Biochemist: A protein surface made of strands and loops, with hydrophobic side chains scattered among hydroxyls and carboxylates, asks a binder to bury carbon without stranding polar groups. That is the problem on 50S ribosomal protein L6 from Alphaproteobacteria.

The target sequence is: MSRAGKYPVEIVSGVNVTITDTAVIVKGPKGELRVPLDTRNADLVDVKVDGDKVVVTPRKNADEKQSRVMWGTMTRNIKNAVIGVTEGFCKNICMKGVGFKASVKDNDLVLIAGYSHDVVLPIPDGISVEIGAIENGIVNFAIKGIDKHLVGQFADKVCKVRKVEPYKGKGIYYKGQKIIRKEGKKK

The starting 65-residue minibinder is: PLYEGPMYYIFINRPADGGPTKVSIIAGRKATEEQIRQVRRMARILRRQYRERGIPYELEFKPFQ

Predicted starting complex, target first:
Amino acid sequence: MSRAGKYPVEIVSGVNVTITDTAVIVKGPKGELRVPLDTRNADLVDVKVDGDKVVVTPRKNADEKQSRVMWGTMTRNIKNAVIGVTEGFCKNICMKGVGFKASVKDNDLVLIAGYSHDVVLPIPDGISVEIGAIENGIVNFAIKGIDKHLVGQFADKVCKVRKVEPYKGKGIYYKGQKIIRKEGKKK
Amino acid sequence: PLYEGPMYYIFINRPADGGPTKVSIIAGRKATEEQIRQVRRMARILRRQYRERGIPYELEFKPFQ
């Protein structure tokens, strides 16, 4: 049972959408993103236009389960592309620990995170890092880009450099992340 | 090797200045007669939708040169 009308993607003001047999290309003020319609996608879903909206529907002669999964995925990817090229995506990162620092040098994110060496992470194309203020001993920076998946991947990679430990709450984490603390042994 | 181009594509532009929705539907050089008929039908349906919904629009259909 198709619910095509439930998930329309609005083509908002300032956005160009190009629908081809191989991709949906979304262009806006902040850039351009390509959402592929490779062979598997093309066999599972249709991309249609309904006024100023893009509608993805599952194909009736395809495997129903795979078609429904691709339907949801494709719809979300197109919607995220529209948001990305207009507003952009941002993940705010915090680092807590004595002497912890973050900087950007030659398109690398350089993290001083309590190791014997600096951790150097190449910043992917389409991602920018903005180093913020140190507040109450907490280093802040933002990871920004138009591709939601890429922003999330890089942010996750950054947080995994030094996972938050439960005793002092030291590590690298998302701003607003709930940190479970444990009390050390008394005496 | 790059793909040889689409059988057809639909370009939709919502101008930032609030002007009419601009639609170009282009049949690719390798489109079959049946694909061209499908695209013409799609254009008719879309024009009807815009008119019925009161959406200002400019729509053109072009064969690929």

How do they fit together?

Structural biologist: The starting design cannot be placed on the target with confidence. Every structure and binding effect here is computed, a presumably sensible estimate rather than a measurement.

Biochemist: Each step mutates the binder and is compared with the running best, initially the start. What does p.Gln49Glu do in the helix?

Structural biologist: Gln49 has no dependable contacts, and the predicted effect is negative. The mutation adds a negative charge, but the placement remains too uncertain to explain the result.

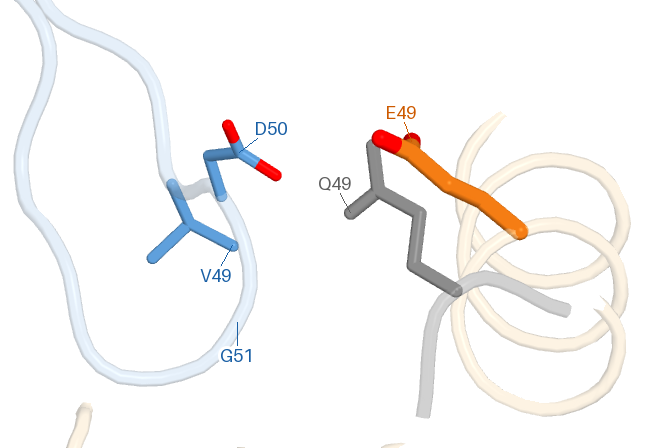
Binder p.Gln49Glu, with the old side chain gray, the new one orange, and target Val49, Asp50 and Gly51 blue. Dashes in these pictures mark polar contacts in a single prediction; a bond that most other predictions lack is treated as absent in the text.

Biochemist: And p.Ile10Ser, in the first strand?

Structural biologist: Ile10 has no established partner either. The variant is inferior by the score and still lacks a reliable pose. Serine may support a strand less well than beta-branched isoleucine.

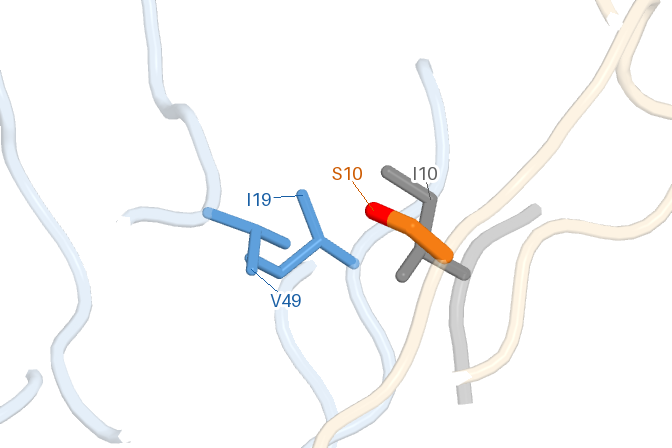
Binder p.Ile10Ser with target Ile19 and Val49.

Biochemist: What about p.Tyr3Lys/p.Tyr50Asn/p.Arg53His?

Structural biologist: Tyr3 is in a loop and the others are helical, all with unknown contacts. Together the mutations have a negative predicted effect. Both tyrosine rings are lost, but no trustworthy interface shows whether that matters.

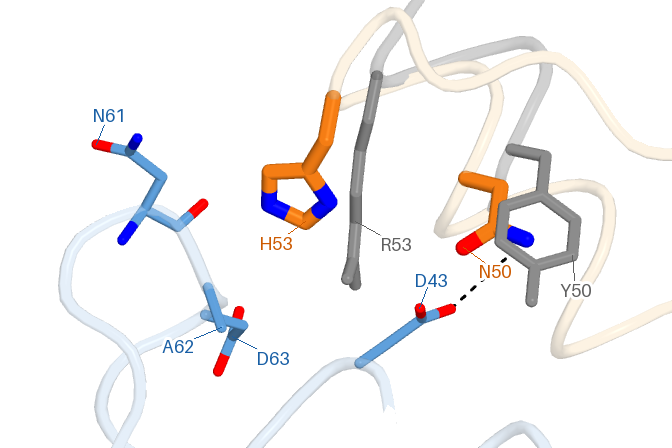
Binder p.Tyr50Asn/p.Arg53His with target Asp43, Asn61 and Asp63, the old binder overlaid on the new pose.

Biochemist: How does p.Ile12Leu/p.Asn13Asp/p.Arg14Val fare?

Structural biologist: These consecutive strand residues have no assignable partners, and replacing them is inferior by the score. The strand becomes more acidic, while its docking stays unresolved.

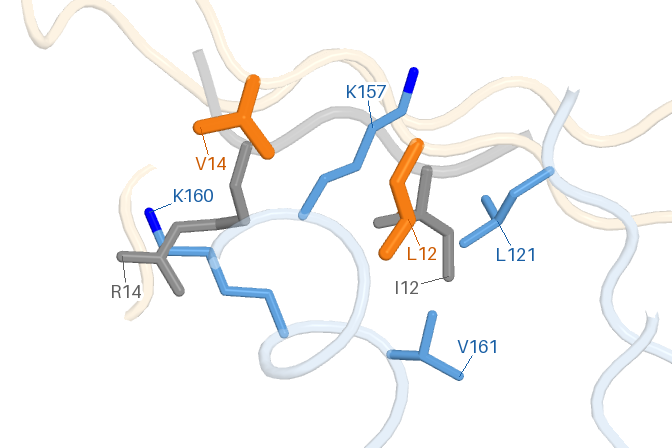
Binder p.Ile12Leu/p.Arg14Val with target Leu121, Lys157, Lys160 and Val161, the old binder overlaid on the new pose.

Biochemist: And p.Ile12Asn alone?

Structural biologist: What Ile12 touches is still unclear. The predicted effect is negative, with no convincing placement afterward. Asparagine's low strand propensity is one possible cause.

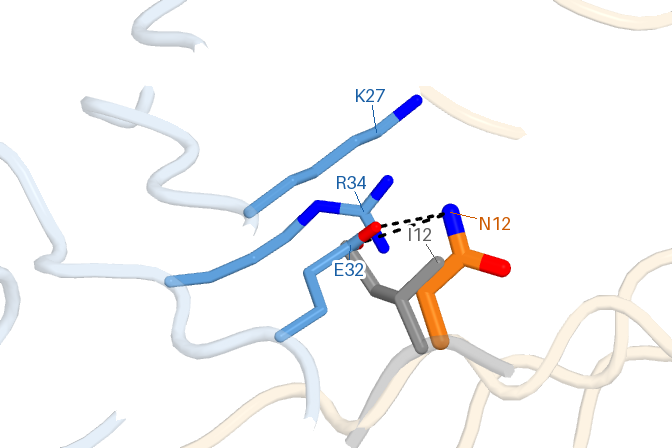
Binder p.Ile12Asn with target Lys27, Glu32 and Arg34, the old binder overlaid on the new pose.

Biochemist: What happens with p.Tyr3Phe/p.Ile12Leu/p.Ile55Arg?

Structural biologist: Two loop positions change along with strand position 12, none with known contacts. By the score, the combination is inferior. Its pose is also doubtful, so I cannot say why.

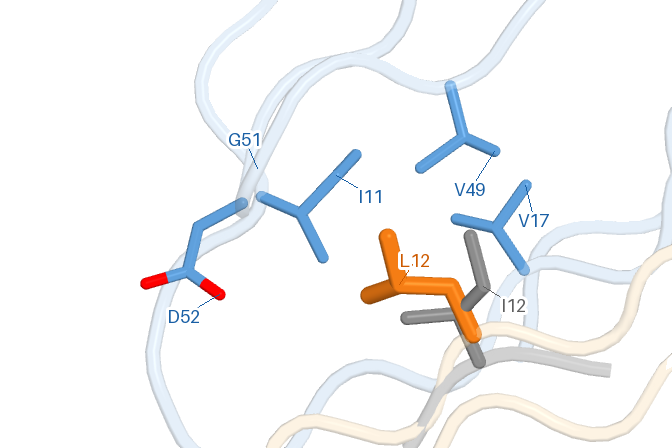
Binder p.Ile12Leu with target Ile11, Val17 and Val49.

Biochemist: What about p.Pro15Lys, in the loop after the strand?

Structural biologist: Pro15 has no defined partner, and the predicted effect is negative. Removing proline may loosen the loop, though there is no settled complex to judge from.

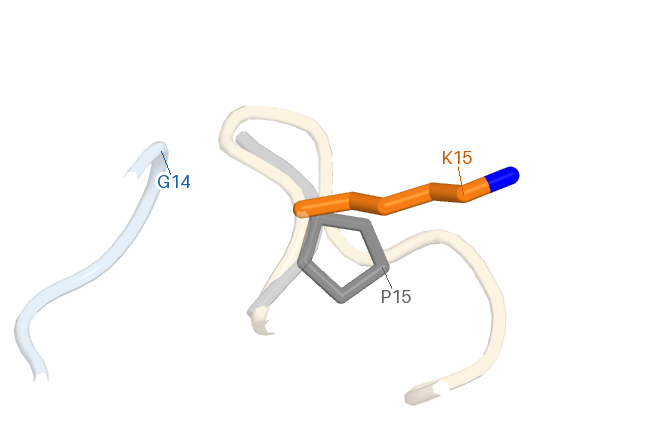
Binder p.Pro15Lys with target Gly14.

Biochemist: And p.Arg14Leu/p.Pro15Ser/p.Arg53Gly?

Structural biologist: These span strand, loop and helix, again without reliable contacts. The variant is inferior by the score, and its uncertain docking offers no explanation. The start remains the running best.

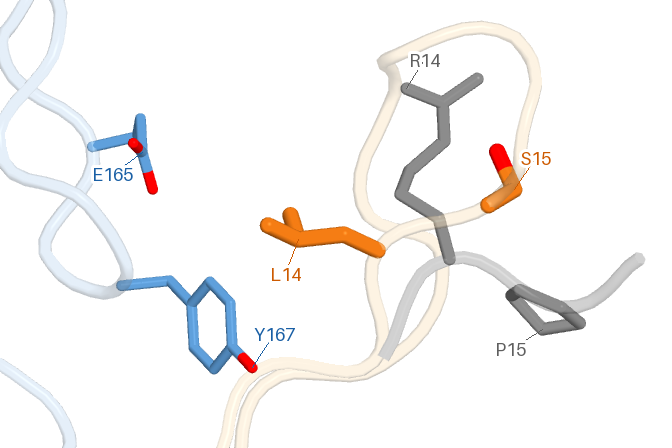
Binder p.Arg14Leu/p.Pro15Ser with target Glu165 and Tyr167, the old binder overlaid on the new pose.

Biochemist: What does p.Phe11Thr do in the first strand?

Structural biologist: Phe11 has no assignable contacts. The predicted effect is strongly positive, and this becomes the running best. The binder now has a confident placement, with Thr11 hydrogen bonding to target Thr18. On either side, binder Ile10 and Ile12 pair their backbones with target Ile19 and Val17, respectively, as neighboring strands do in a sheet.

Because this is a single mutation, it earns the credit. Threonine probably suits the position because its branching favors a strand and its hydroxyl offers a hydrogen bond that a bulky phenyl ring cannot.

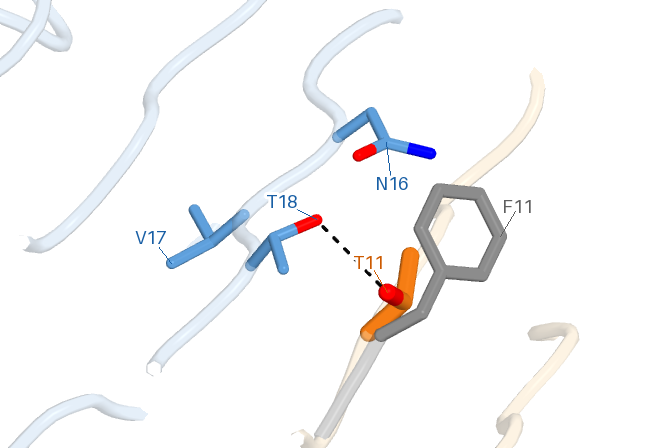
Binder p.Phe11Thr with target Asn16, Val17 and Thr18.

Biochemist: On that background, how does p.Ile10Val/p.Arg14Trp/p.Tyr50Thr fare?

Structural biologist: Binder Ile10 rests against target Ile19 and Val49. Arg14 forms salt bridges with target Glu10 and Asp52, hydrogen bonds to the Ile11 backbone, and pairs its own backbone with Gly14 and Val15. Binder Tyr50 hydrogen bonds to the backbone of target Gly51.

The variant is far inferior by the score, and the confident placement disappears. Tryptophan cannot replace the salt bridges, and threonine may be too short to reach target Gly51, but their shares of the damage cannot be separated.

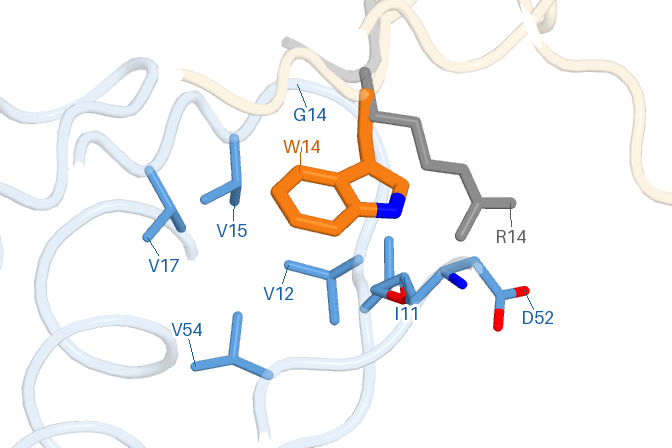
Binder p.Arg14Trp with target Ile11, Val12, Gly14, Val15 and Asp52.

Biochemist: What about p.Tyr9Glu/p.Ile12Val/p.Gln38Tyr?

Structural biologist: In the strand, Tyr9 lies against target Thr20, and Ile12 against target Ile11 and Val49. Helical Gln38 has no consistent partner. The predicted effect is large and positive, so all three mutations join the running best.

Glu9 touches target Thr18 as well as Thr20, Val12 preserves the packing and backbone pairing, and Tyr38 only grazes target Val47 and Lys48. Binder Pro6 and Tyr8 now meet target Thr20, and the Met7 backbone bonds to target Asp21. Meanwhile, Ile10 loses its side-chain packing and Arg14 leaves target Ser13. Extending the interface toward the binder's amino terminus may explain the gain, though no single mutation can claim it.

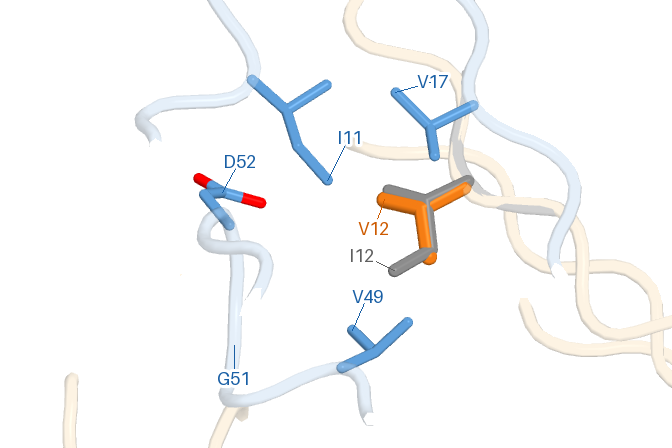
Binder p.Ile12Val with target Ile11, Val17 and Val49.

Biochemist: And p.Pro6Ala/p.Met7Lys, in the loop before the strand?

Structural biologist: Pro6 touches target Thr20, while Met7 lies against target Asp21 and bonds to it through the backbone. The pair is superior by the score and is carried forward.

Ala6 and Lys7 keep those contacts, and binder Tyr3 now settles against target Thr18 and Ile25 and hydrogen bonds to Lys27. Perhaps the altered loop lets Tyr3 reach the surface. Lysine could also suit the nearby carboxylate, although no salt bridge is modelled there.

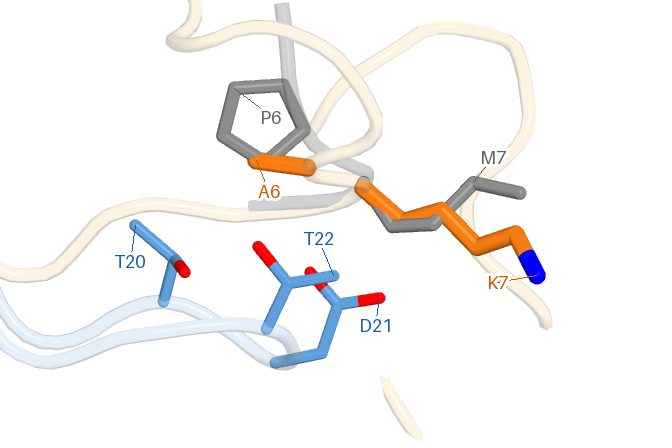
Binder p.Pro6Ala/p.Met7Lys with target Thr20, Asp21 and Thr22.

Biochemist: What happens with p.Val12Tyr/p.Pro15Asp?

Structural biologist: Val12 sits against target Ile11 and Val49 and pairs with Val17, while the backbone of binder Pro15 bonds to target Ser13. Here the predicted effect is strongly negative.

Tyr12 retains the contacts and also reaches target Asp52. Asp15 merely brushes target Ser13 and Gly14, losing the hydrogen bond, and binder Asn13 parts from target Asn16. The larger ring may shift the strand, or aspartate may reshape the loop, or both.

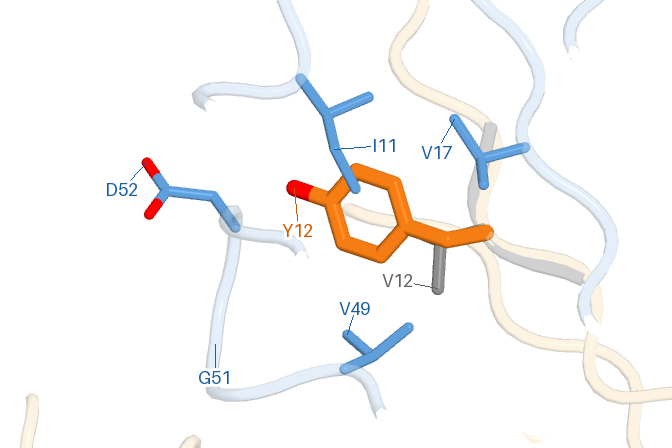
Binder p.Val12Tyr with target Ile11, Val17, Val49 and Asp52.

Biochemist: How about p.Ala16Leu/p.Leu46Phe/p.Tyr50Gln?

Structural biologist: Loop residue Ala16 bonds through its backbone to target Ser13. From the helix, Leu46 contacts target Val49, and Tyr50 both touches and hydrogen bonds to target Gly51. This step is much inferior by the score.

Leu16 leans on target Ser13 and Gly14, but the backbone bonds from binder positions 15 and 16 vanish. Phe46 still meets target Val49, whereas Gln50 finds no lasting partner and Gln49 stops packing against target Asp50. Losses in both loop and helix plausibly outweigh the added bulk.

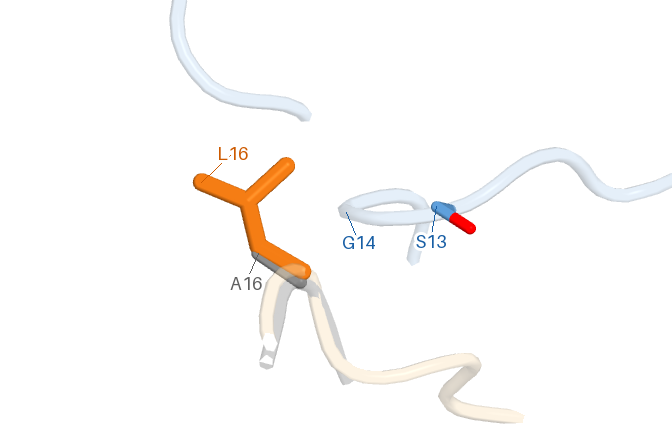
Binder p.Ala16Leu with target Ser13 and Gly14.

Biochemist: And p.Ile10Val/p.Ala16Ser?

Structural biologist: In the running best, both residues use only backbone hydrogen bonds, Ile10 to target Ile19 and Ala16 to target Ser13. The predicted effect is roughly neutral, so the running best stands.

Val10 keeps the pairing, as expected of another beta-branched residue. Ser16 loses its bond and only skims target Ser13 and Gly14, which suggests that this bond alone is not essential.

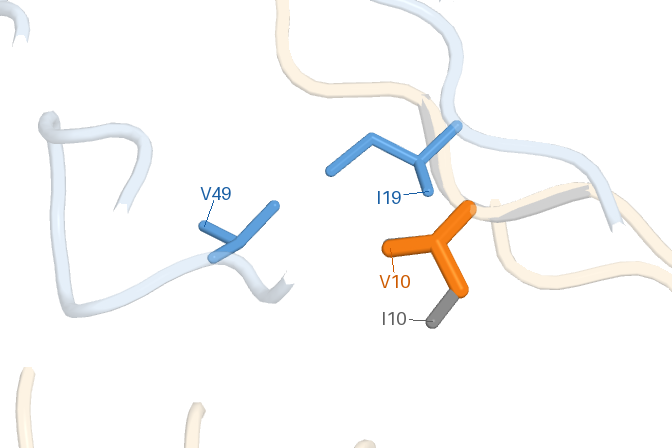
Binder p.Ile10Val with target Ile19 and Val49.

Biochemist: Which design is best overall?

Structural biologist: The one carrying p.Pro6Ala/p.Met7Lys/p.Tyr9Glu/p.Phe11Thr/p.Ile12Val/p.Gln38Tyr. It is far superior to the start by the score, and its interface is predicted with confidence.

Its sequence is: PLYEGAKYEITVNRPADGGPTKVSIIAGRKATEEQIRYVRRMARILRRQYRERGIPYELEFKPFQ

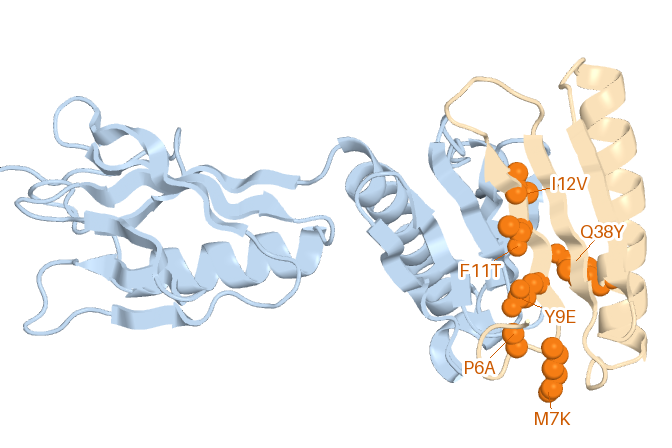
The whole final complex, with the target pale blue, the binder pale orange, and side chains that differ from the start as orange spheres.

Biochemist: So what does this target want from a binder?

Structural biologist: The predictions favor a strand that pairs along target residues Gly14 to Ile19. Threonine at binder position 11, facing target Thr18, has the clearest support. Beside it, they favor branched hydrophobic residues: isoleucine or valine at 10, and a compact one such as valine at 12, against target Ile11 and Val49.

The remaining preferences are inferred from contacts and grouped mutations. Binder Arg14 complements target Glu10 and Asp52. The helix offers Leu46 to target Val49, Tyr50 to target Gly51, and Gln49 and Arg53 to target Asp50. Near the amino terminus, Ala6, Lys7, Tyr8 and Glu9 cover target Thr20 and Asp21, while aromatic Tyr3 reaches target Ile25 and Lys27.

The predictions argue against phenylalanine at 11, and against combinations that remove Arg14 or Tyr50, replace Pro15, or put bulky side chains at 12 or 16.